User: The target is a cation transport ATPase from Alphaproteobacteria: MSTTENLWRFARQTRIAHHIPGRVRLKLDGQAEGAAAEVRNFIDAASRAAGIRSINVNPLARSCVVEYDPAQIAPSAWQDIVDGTRSPHAERLLQALAGT

The starting nanobody, numbered sequentially, is: EVQLLESGGGEVQPGGSLRLSCAASGFTFSSSTMSWYRQAPGKQREWVSTIDSAGWTAYAESVKGRFTISRDNAKNTLYLQMSSLRAEDTAVYYCAKSKTGGLTVSKDGSGIEYWGQGTLVTVKP

Computed backbone of the complex, before any changes:
Amino acid sequence: MSTTENLWRFARQTRIAHHIPGRVRLKLDGQAEGAAAEVRNFIDAASRAAGIRSINVNPLARSCVVEYDPAQIAPSAWQDIVDGTRSPHAERLLQALAGT
Amino acid sequence: EVQLLESGGGEVQPGGSLRLSCAASGFTFSSSTMSWYRQAPGKQREWVSTIDSAGWTAYAESVKGRFTISRDNAKNTLYLQMSSLRAEDTAVYYCAKSKTGGLTVSKDGSGIEYWGQGTLVTVKP
Repeated sequence: MSTTENLWRFARQTRIAHHIPGRVRLKLDGQAEGAAAEVRNFIDAASRAAGIRSINVNPLARSCVVEYDPAQIAPSAWQDIVDGTRSPHAERLLQALAGT
Repeated sequence: EVQLLESGGGEVQPGGSLRLSCAASGFTFSSSTMSWYRQAPGKQREWVSTIDSAGWTAYAESVKGRFTISRDNAKNTLYLQMSSLRAEDTAVYYCAKSKTGGLTVSKDGSGIEYWGQGTLVTVKP
């Protein structure tokens, strides 16, 4: 199972709570069990990905705010990955997070 | 009242090692998220590594595999073990405390509420 497919699976357990170009708040679905390792893997991957400026996890709220460069990451990619829509922008974002 | 006091900087040859320490006081260290940043002359401060209260760590790609962040909660001390040092690692290294206690990575430092004074690491060519 590829790293990208694992990221797709994890992303579909999140939703966008708030989004403007350059800043997105992702909230983990209340049904997402055993997600601590996946959240840590996401933060690690995002901390190295081009276009990501910051990641701030609030574990009590089960949410994460990501600040990013919208010239490098299309804002629509975030909605697509949480919806499971495999658009070119969403694939590019997840490939950047997977380190490819 | 919050203090972050770095030490351990110095001059080393390429390939050498150094261990940086940061003595913390004025807050509950064991519940904090702590980071190292560095700033080379003429460059923006950049994120190096983060450790949360549970011991989870993250590293910038440029240092992954060469640097190890760690903490000793009994001594209120943050560490950075640096190995395989290169000329591009020359910088002032800063200990930093995040605004929140969760896992946070801020490449530009905007999520940091307290900074140390810095300790200079020089890797001679």

All structures and binding outcomes here are computed rather than measured. Does K107F reduce binding to the target?

Expert: No, it increases predicted binding. With Lys107 in CDR3, the binder has no reliable placement on the target. Phe107 rests against target Ala46, Ser47 and Ile52, and its backbone hydrogen-bonds to that of target Arg53. A neutral side chain may suit this arginine-flanked site better than a positive one. The K107F design becomes the baseline.

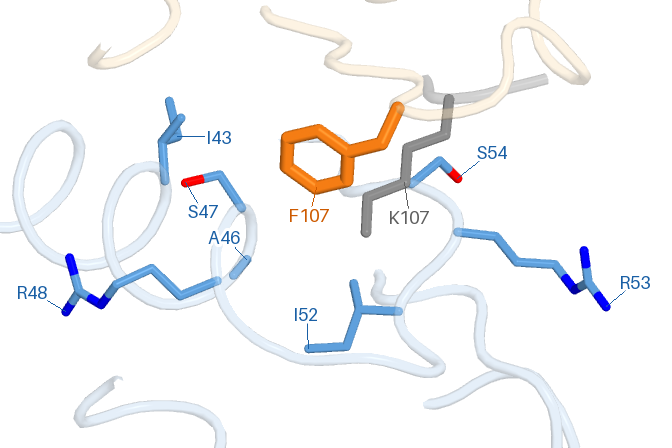
K107F beside target Ala46, Ser47, Ile52 and Arg53, with the old side chain gray, the new one orange and target residues blue. These views use one predicted model apiece and draw its polar contacts as dashes; a bond that most other predictions lack is treated as absent in the text.

User: Is W56E likely to hurt the interaction?

Expert: Yes, it is predicted to hurt badly. Trp56 in CDR2 lies against target Pro59, whereas glutamate leaves no dependable bound pose. A small charged group probably cannot replace the broad ring against a nonpolar proline.

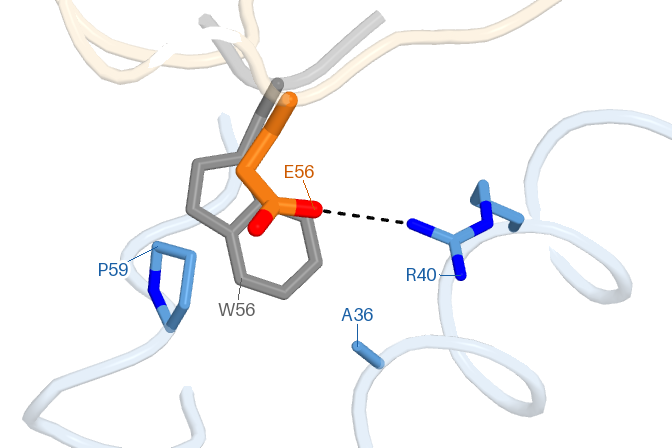
W56E with target Ala36, Arg40 and Pro59.

User: What does L103I do to affinity?

Expert: It raises predicted affinity. Both residues at this CDR3 position touch target Val57 and share a backbone hydrogen bond with it, so the changes lie elsewhere. Binder Trp56 moves from target Pro59 to Ile43, while binder Thr104 and Asp108 gain contact with target Asn56 and Arg53, respectively. Binder Trp47 leaves target Ile43, and binder Gly101 loses its backbone hydrogen bond to target Asn56.

Isoleucine branches next to the backbone and favors an extended chain, which may help CDR3 pair with the target strand. The baseline is now L103I/K107F.

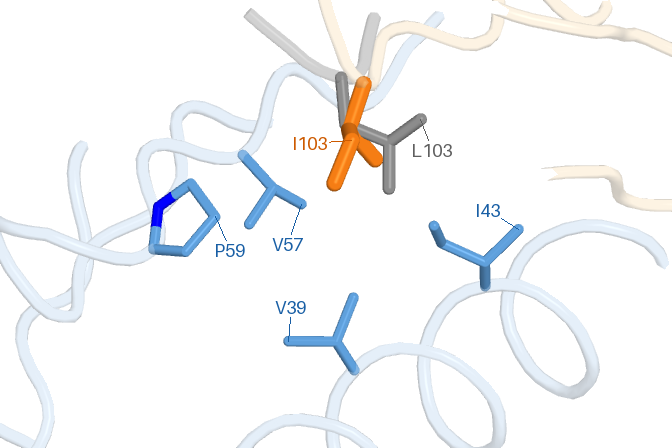
L103I with target Ile43, Val57 and Pro59.

User: Rate S110D: helps, hurts, or neutral?

Expert: It hurts predicted binding. Neither serine nor aspartate at this CDR3 position keeps in touch with the target, so the contacts do not explain the loss.

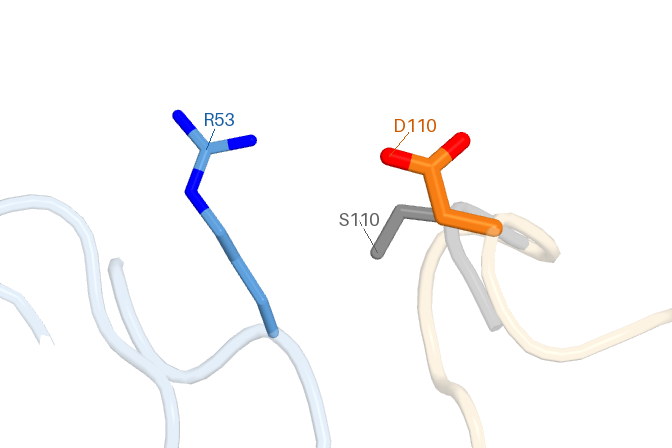
S110D with target Arg53.

User: If G111L were the only difference from the baseline, would binding remain the same?

Expert: No, it is expected to decrease. Gly111 in CDR3 has no lasting target contact. Leucine reaches target Ser54, and binder Thr104 gains a hydrogen bond to target Asn56. The loop may need glycine's flexibility more than these added contacts.

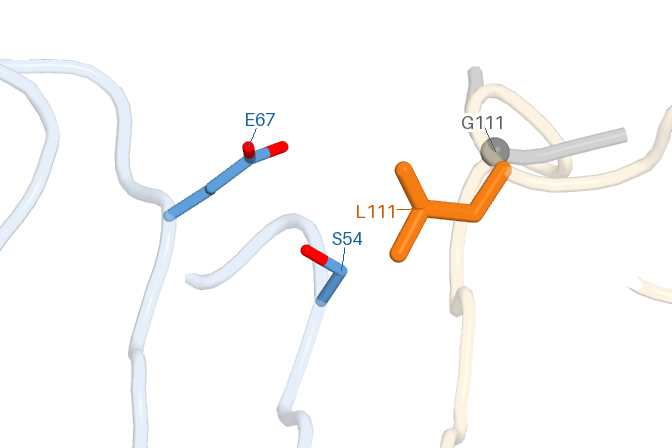
G111L with target Ser54 and Glu67.

User: Does V105F reduce binding?

Expert: Yes, predicted binding falls sharply. Val105 in CDR3 pairs its backbone with that of target Ile55, but with phenylalanine no convincing complex emerges. The large ring probably does not fit where the two chains run so close.

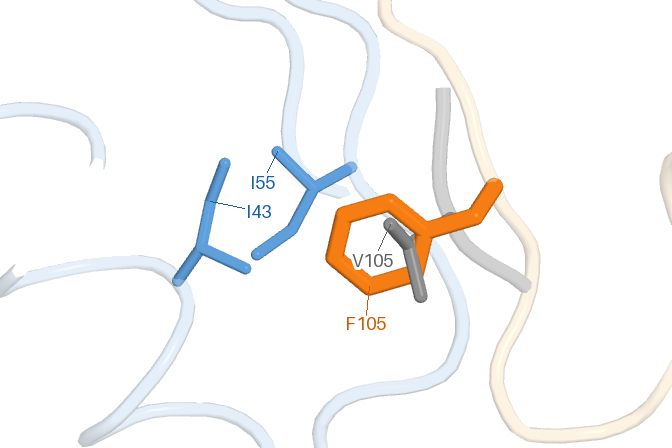
V105F with target Ile43 and Ile55.

User: Is S106T likely to harm the interaction?

Expert: Yes, the predicted harm is large. Ser106 in CDR3 only grazes target Arg53 and Ser54. Threonine settles against that serine, while binder Glu61 and Lys64 gain contact with target Arg48 and Asp44, respectively. These gains do not account for the decline.

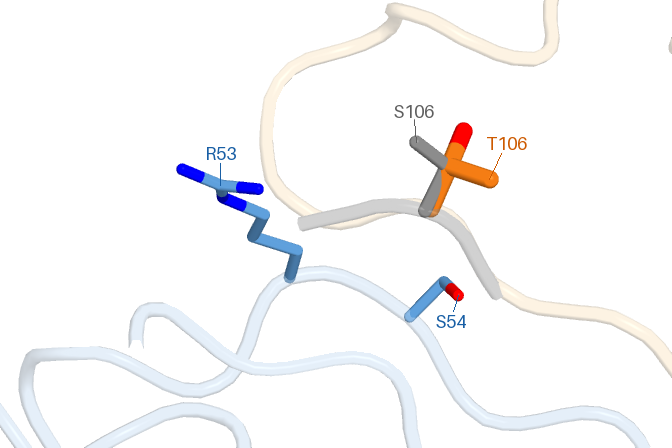
S106T with target Arg53 and Ser54.

User: What does D108S do to affinity?

Expert: It lowers computed affinity. Asp108 in CDR3 lies against target Arg53, which serine hardly reaches. Losing a negative charge beside the arginine may contribute, although no salt bridge is modelled there.

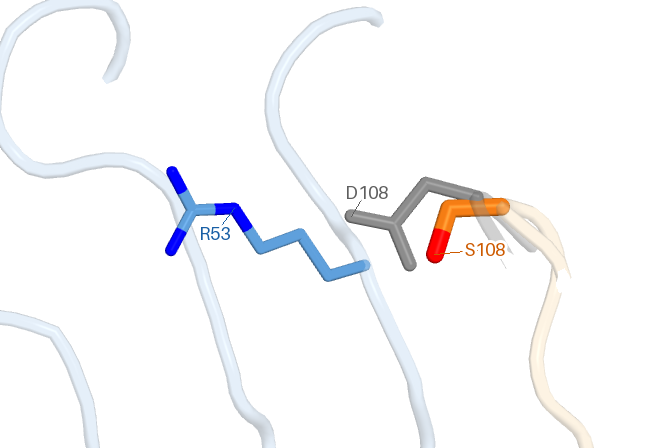
D108S with target Arg53.

User: How does D108W rate: helpful, harmful, or neutral?

Expert: Very harmful, by prediction. Binder Asp108 meets target Arg53, whereas tryptophan leaves the whole binder's placement uncertain. It removes the charge and adds considerable bulk, and either could be responsible.

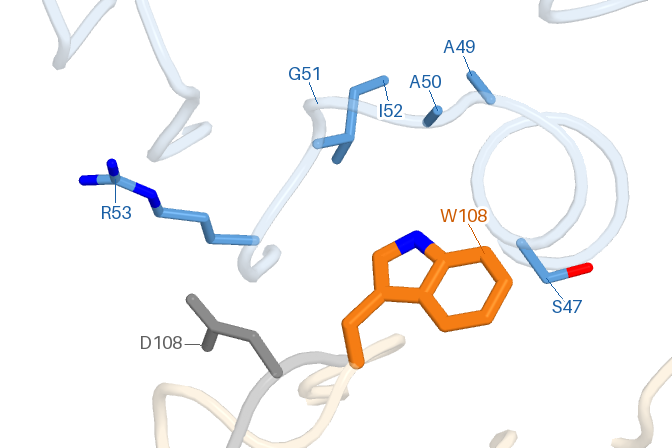
D108W with target Ser47, Ile52 and Arg53.

User: With S106A as the only substitution in the baseline, would binding stay the same?

Expert: No, it is predicted to drop steeply. Binder Ser106 merely brushes target Arg53 and Ser54, yet alanine yields no reliable pose. Alanine lacks only the hydroxyl, so that group may have a role the target contacts do not reveal.

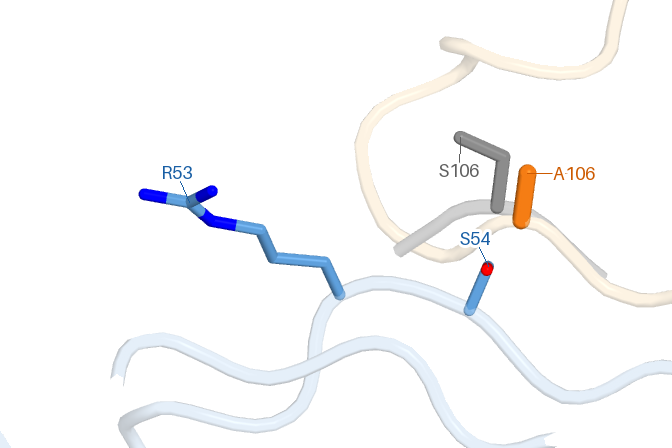
S106A with target Arg53 and Ser54.

User: Does D108E reduce binding?

Expert: Yes, it greatly reduces modelled binding. Glutamate keeps the charge of binder Asp108 but scarcely touches target Arg53. Since it fares worse than serine, charge alone seems insufficient, and aspartate's shorter reach probably matters.

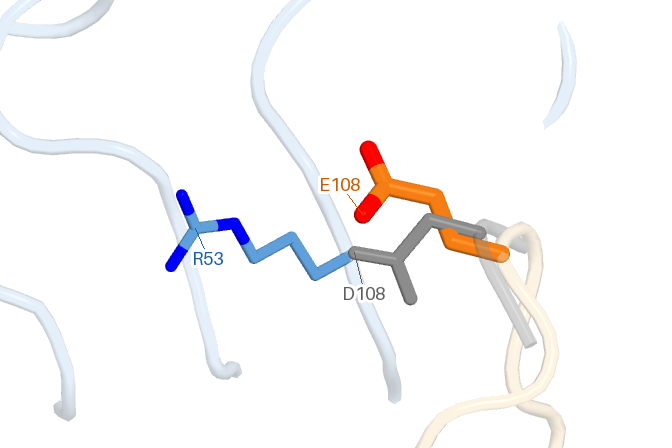
D108E with target Arg53.

User: Is F107H likely to hurt the interaction?

Expert: Yes, a severe loss is expected. In the baseline, binder Phe107 contacts target Ala46, Ser47, Ile52, Arg53 and Ile55, and pairs its backbone with that arginine's. The histidine variant cannot be placed with confidence. Its rigid, more polar ring may lose nonpolar packing without lining up hydrogen bonds in return.

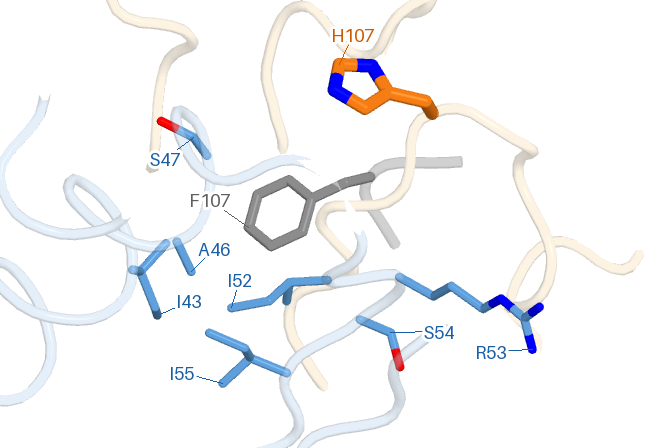
F107H laid onto the baseline's pose, with target Ala46, Ser47, Ile52, Arg53 and Ile55.

User: What does F107S do to affinity?

Expert: Nothing meaningful; predicted affinity holds about steady. Binder Ser107 keeps the backbone pairing and trades the ring's packing for hydrogen bonds to the backbone of target Ile52 and Arg53. Binder Trp47 gains target Ile43 and Asp44, and binder Trp56 gains target Arg40.

Meanwhile, binder Lys64 loses a salt bridge to target Asp44, and binder Ile103 and Thr104 stop packing against target Val57 and Asn56. Gains and losses appear to cancel, and the baseline keeps Phe107.

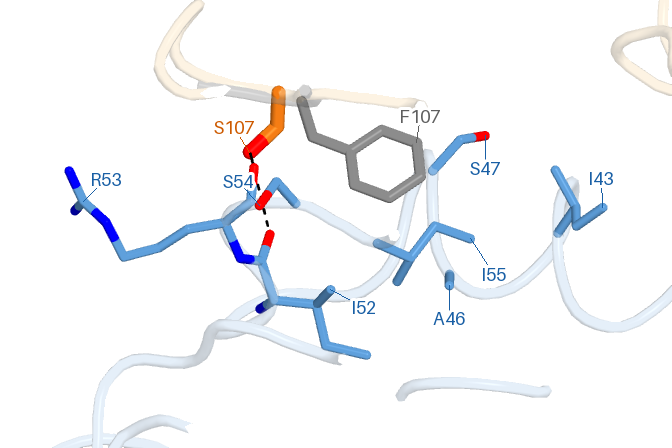
F107S with target Ala46, Ser47, Ile52 and Arg53.

User: Rate W56Q: helps, hurts, or neutral?

Expert: It hurts predicted binding greatly. At this step, binder Trp56 leans on target Ile43, and glutamine gives no trustworthy pose. Because neutral glutamine fares as poorly as glutamate, the missing ring is a likelier cause than charge.

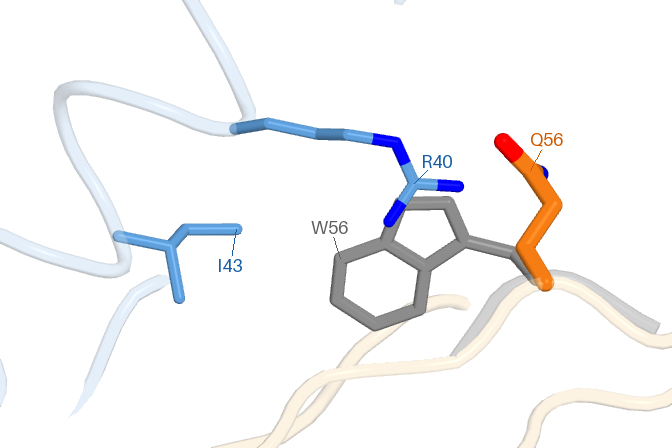
W56Q laid onto the baseline's pose, with target Arg40 and Ile43.

User: If S106Y were the only change, would binding remain the same?

Expert: No, computed binding decreases. Tyrosine presses against target Ser54, which binder Ser106 only skims, and binder Thr104 gains a hydrogen bond to target Asn56. The loss is milder than with threonine or alanine. This position may prefer a hydroxyl without branching next to the backbone, though the contacts do not establish that.

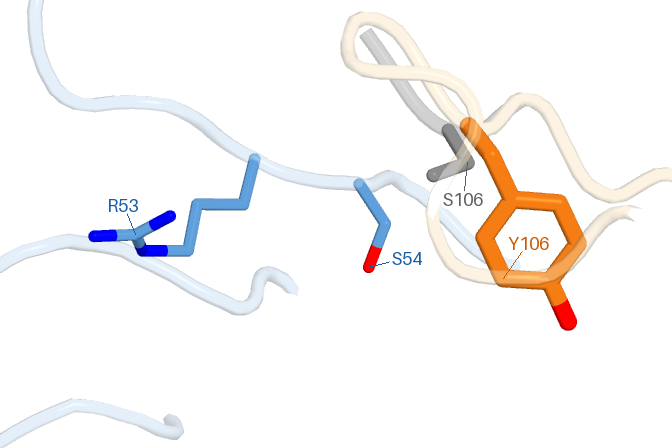
S106Y with target Arg53 and Ser54.

User: Does I103T reduce binding?

Expert: Yes, predicted binding is far weaker. Like binder Ile103, threonine touches target Val57 and hydrogen-bonds to its backbone, so the contacts offer no explanation. Threonine shares isoleucine's branching but is smaller and polar, suggesting that nonpolar bulk matters too.

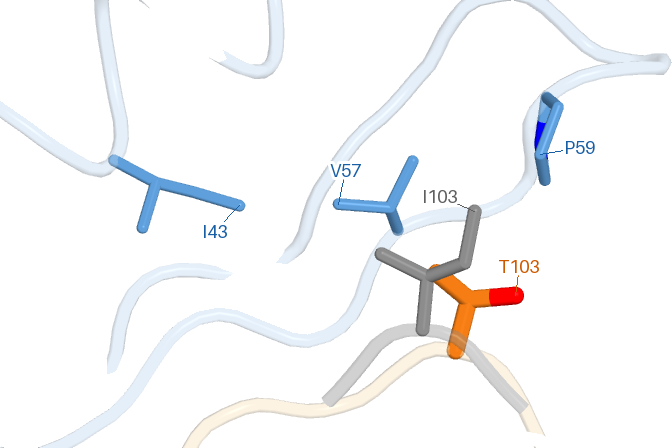
I103T with target Ile43, Val57 and Pro59.

User: Is T104S likely to hurt the interaction?

Expert: No, it is expected to stay about the same. Thr104 in CDR3 sits against target Asn56, while serine hydrogen-bonds to it. Either small hydroxyl side chain seems to suit this polar neighbor. The baseline keeps Thr104.

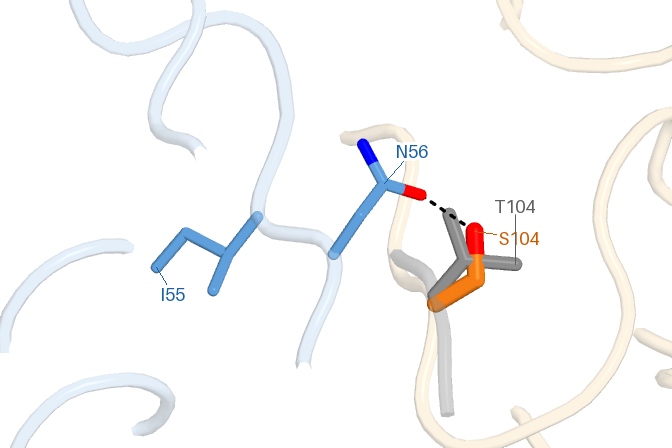
T104S with target Ile55 and Asn56.

User: What does F107Q do to affinity?

Expert: It raises predicted affinity. In place of the ring's packing, binder Gln107 hydrogen-bonds to the backbone of target Ala46, Ala49 and Ile52 and lies against target Ser47 and Arg48. Its backbone pairing with target Arg53 persists.

Contacts elsewhere shift as they do with F107S, including the gains by binder Trp47 and Trp56 and the lost salt bridge. The advantage over serine therefore probably comes from glutamine itself, whose flexible side chain carries an amide to where the target helix turns into a loop. This substitution joins the baseline.

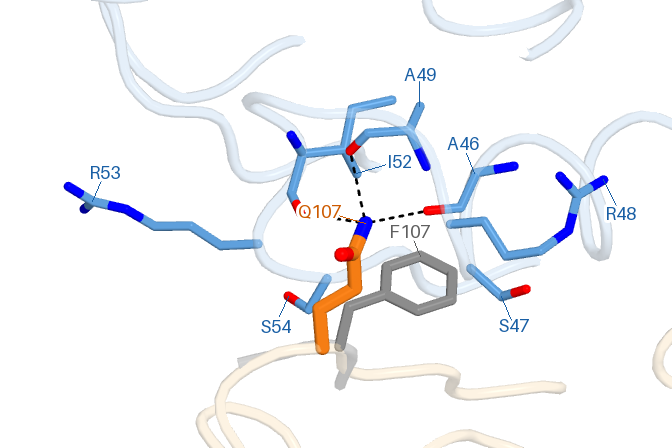
F107Q with target Ala46, Ser47, Arg48, Ala49, Ile52 and Arg53.

User: Which design is best overall?

Expert: The one carrying L103I/K107Q relative to the start. It has a confidently modelled interface and far better predicted binding than the starting nanobody.

Its sequence is: EVQLLESGGGEVQPGGSLRLSCAASGFTFSSSTMSWYRQAPGKQREWVSTIDSAGWTAYAESVKGRFTISRDNAKNTLYLQMSSLRAEDTAVYYCAKSKTGGITVSQDGSGIEYWGQGTLVTVKP

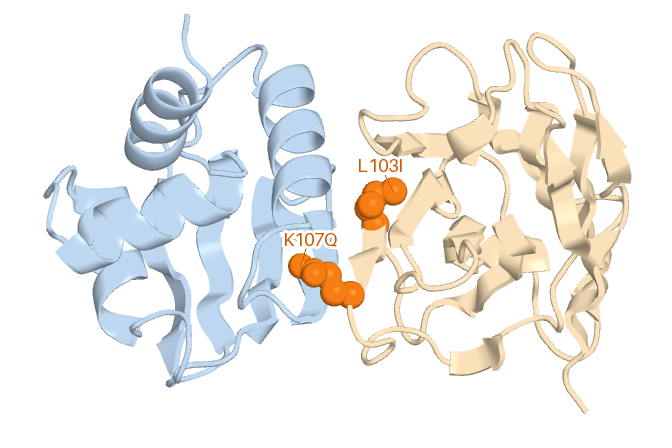
The whole final complex, with the target pale blue, the binder pale orange and the L103I/K107Q side chains as orange spheres.

User: What does this target want from a binder?

Expert: The predictions favor a CDR3 that runs along the target strand, with binder positions 103, 105 and 107 pairing backbone to backbone with target Val57, Ile55 and Arg53. They prefer branched, nonpolar side chains at the first two, as in Ile103 and Val105. At 107, glutamine does best, reaching the target's backbone with its amide, while phenylalanine and serine are workable.

Around these, they favor threonine or serine at binder position 104 facing target Asn56, and aspartate at 108 against target Arg53. Binder Ser106, Ser110 and Gly111 are best kept despite making little or no contact. Outside CDR3, the modelled interface uses large aromatic rings: binder Trp56 covers target Arg40, Ile43 and Pro59, and framework Trp47, untested by substitution, lies on the target helix.

The predictions argue against glutamate or glutamine at binder position 56, threonine at 103, a bulky ring at 105 or 108, and lysine or histidine at 107. Even conservative substitutions such as S106T and D108E carry a large predicted cost, and added contacts alone do not signal a better design.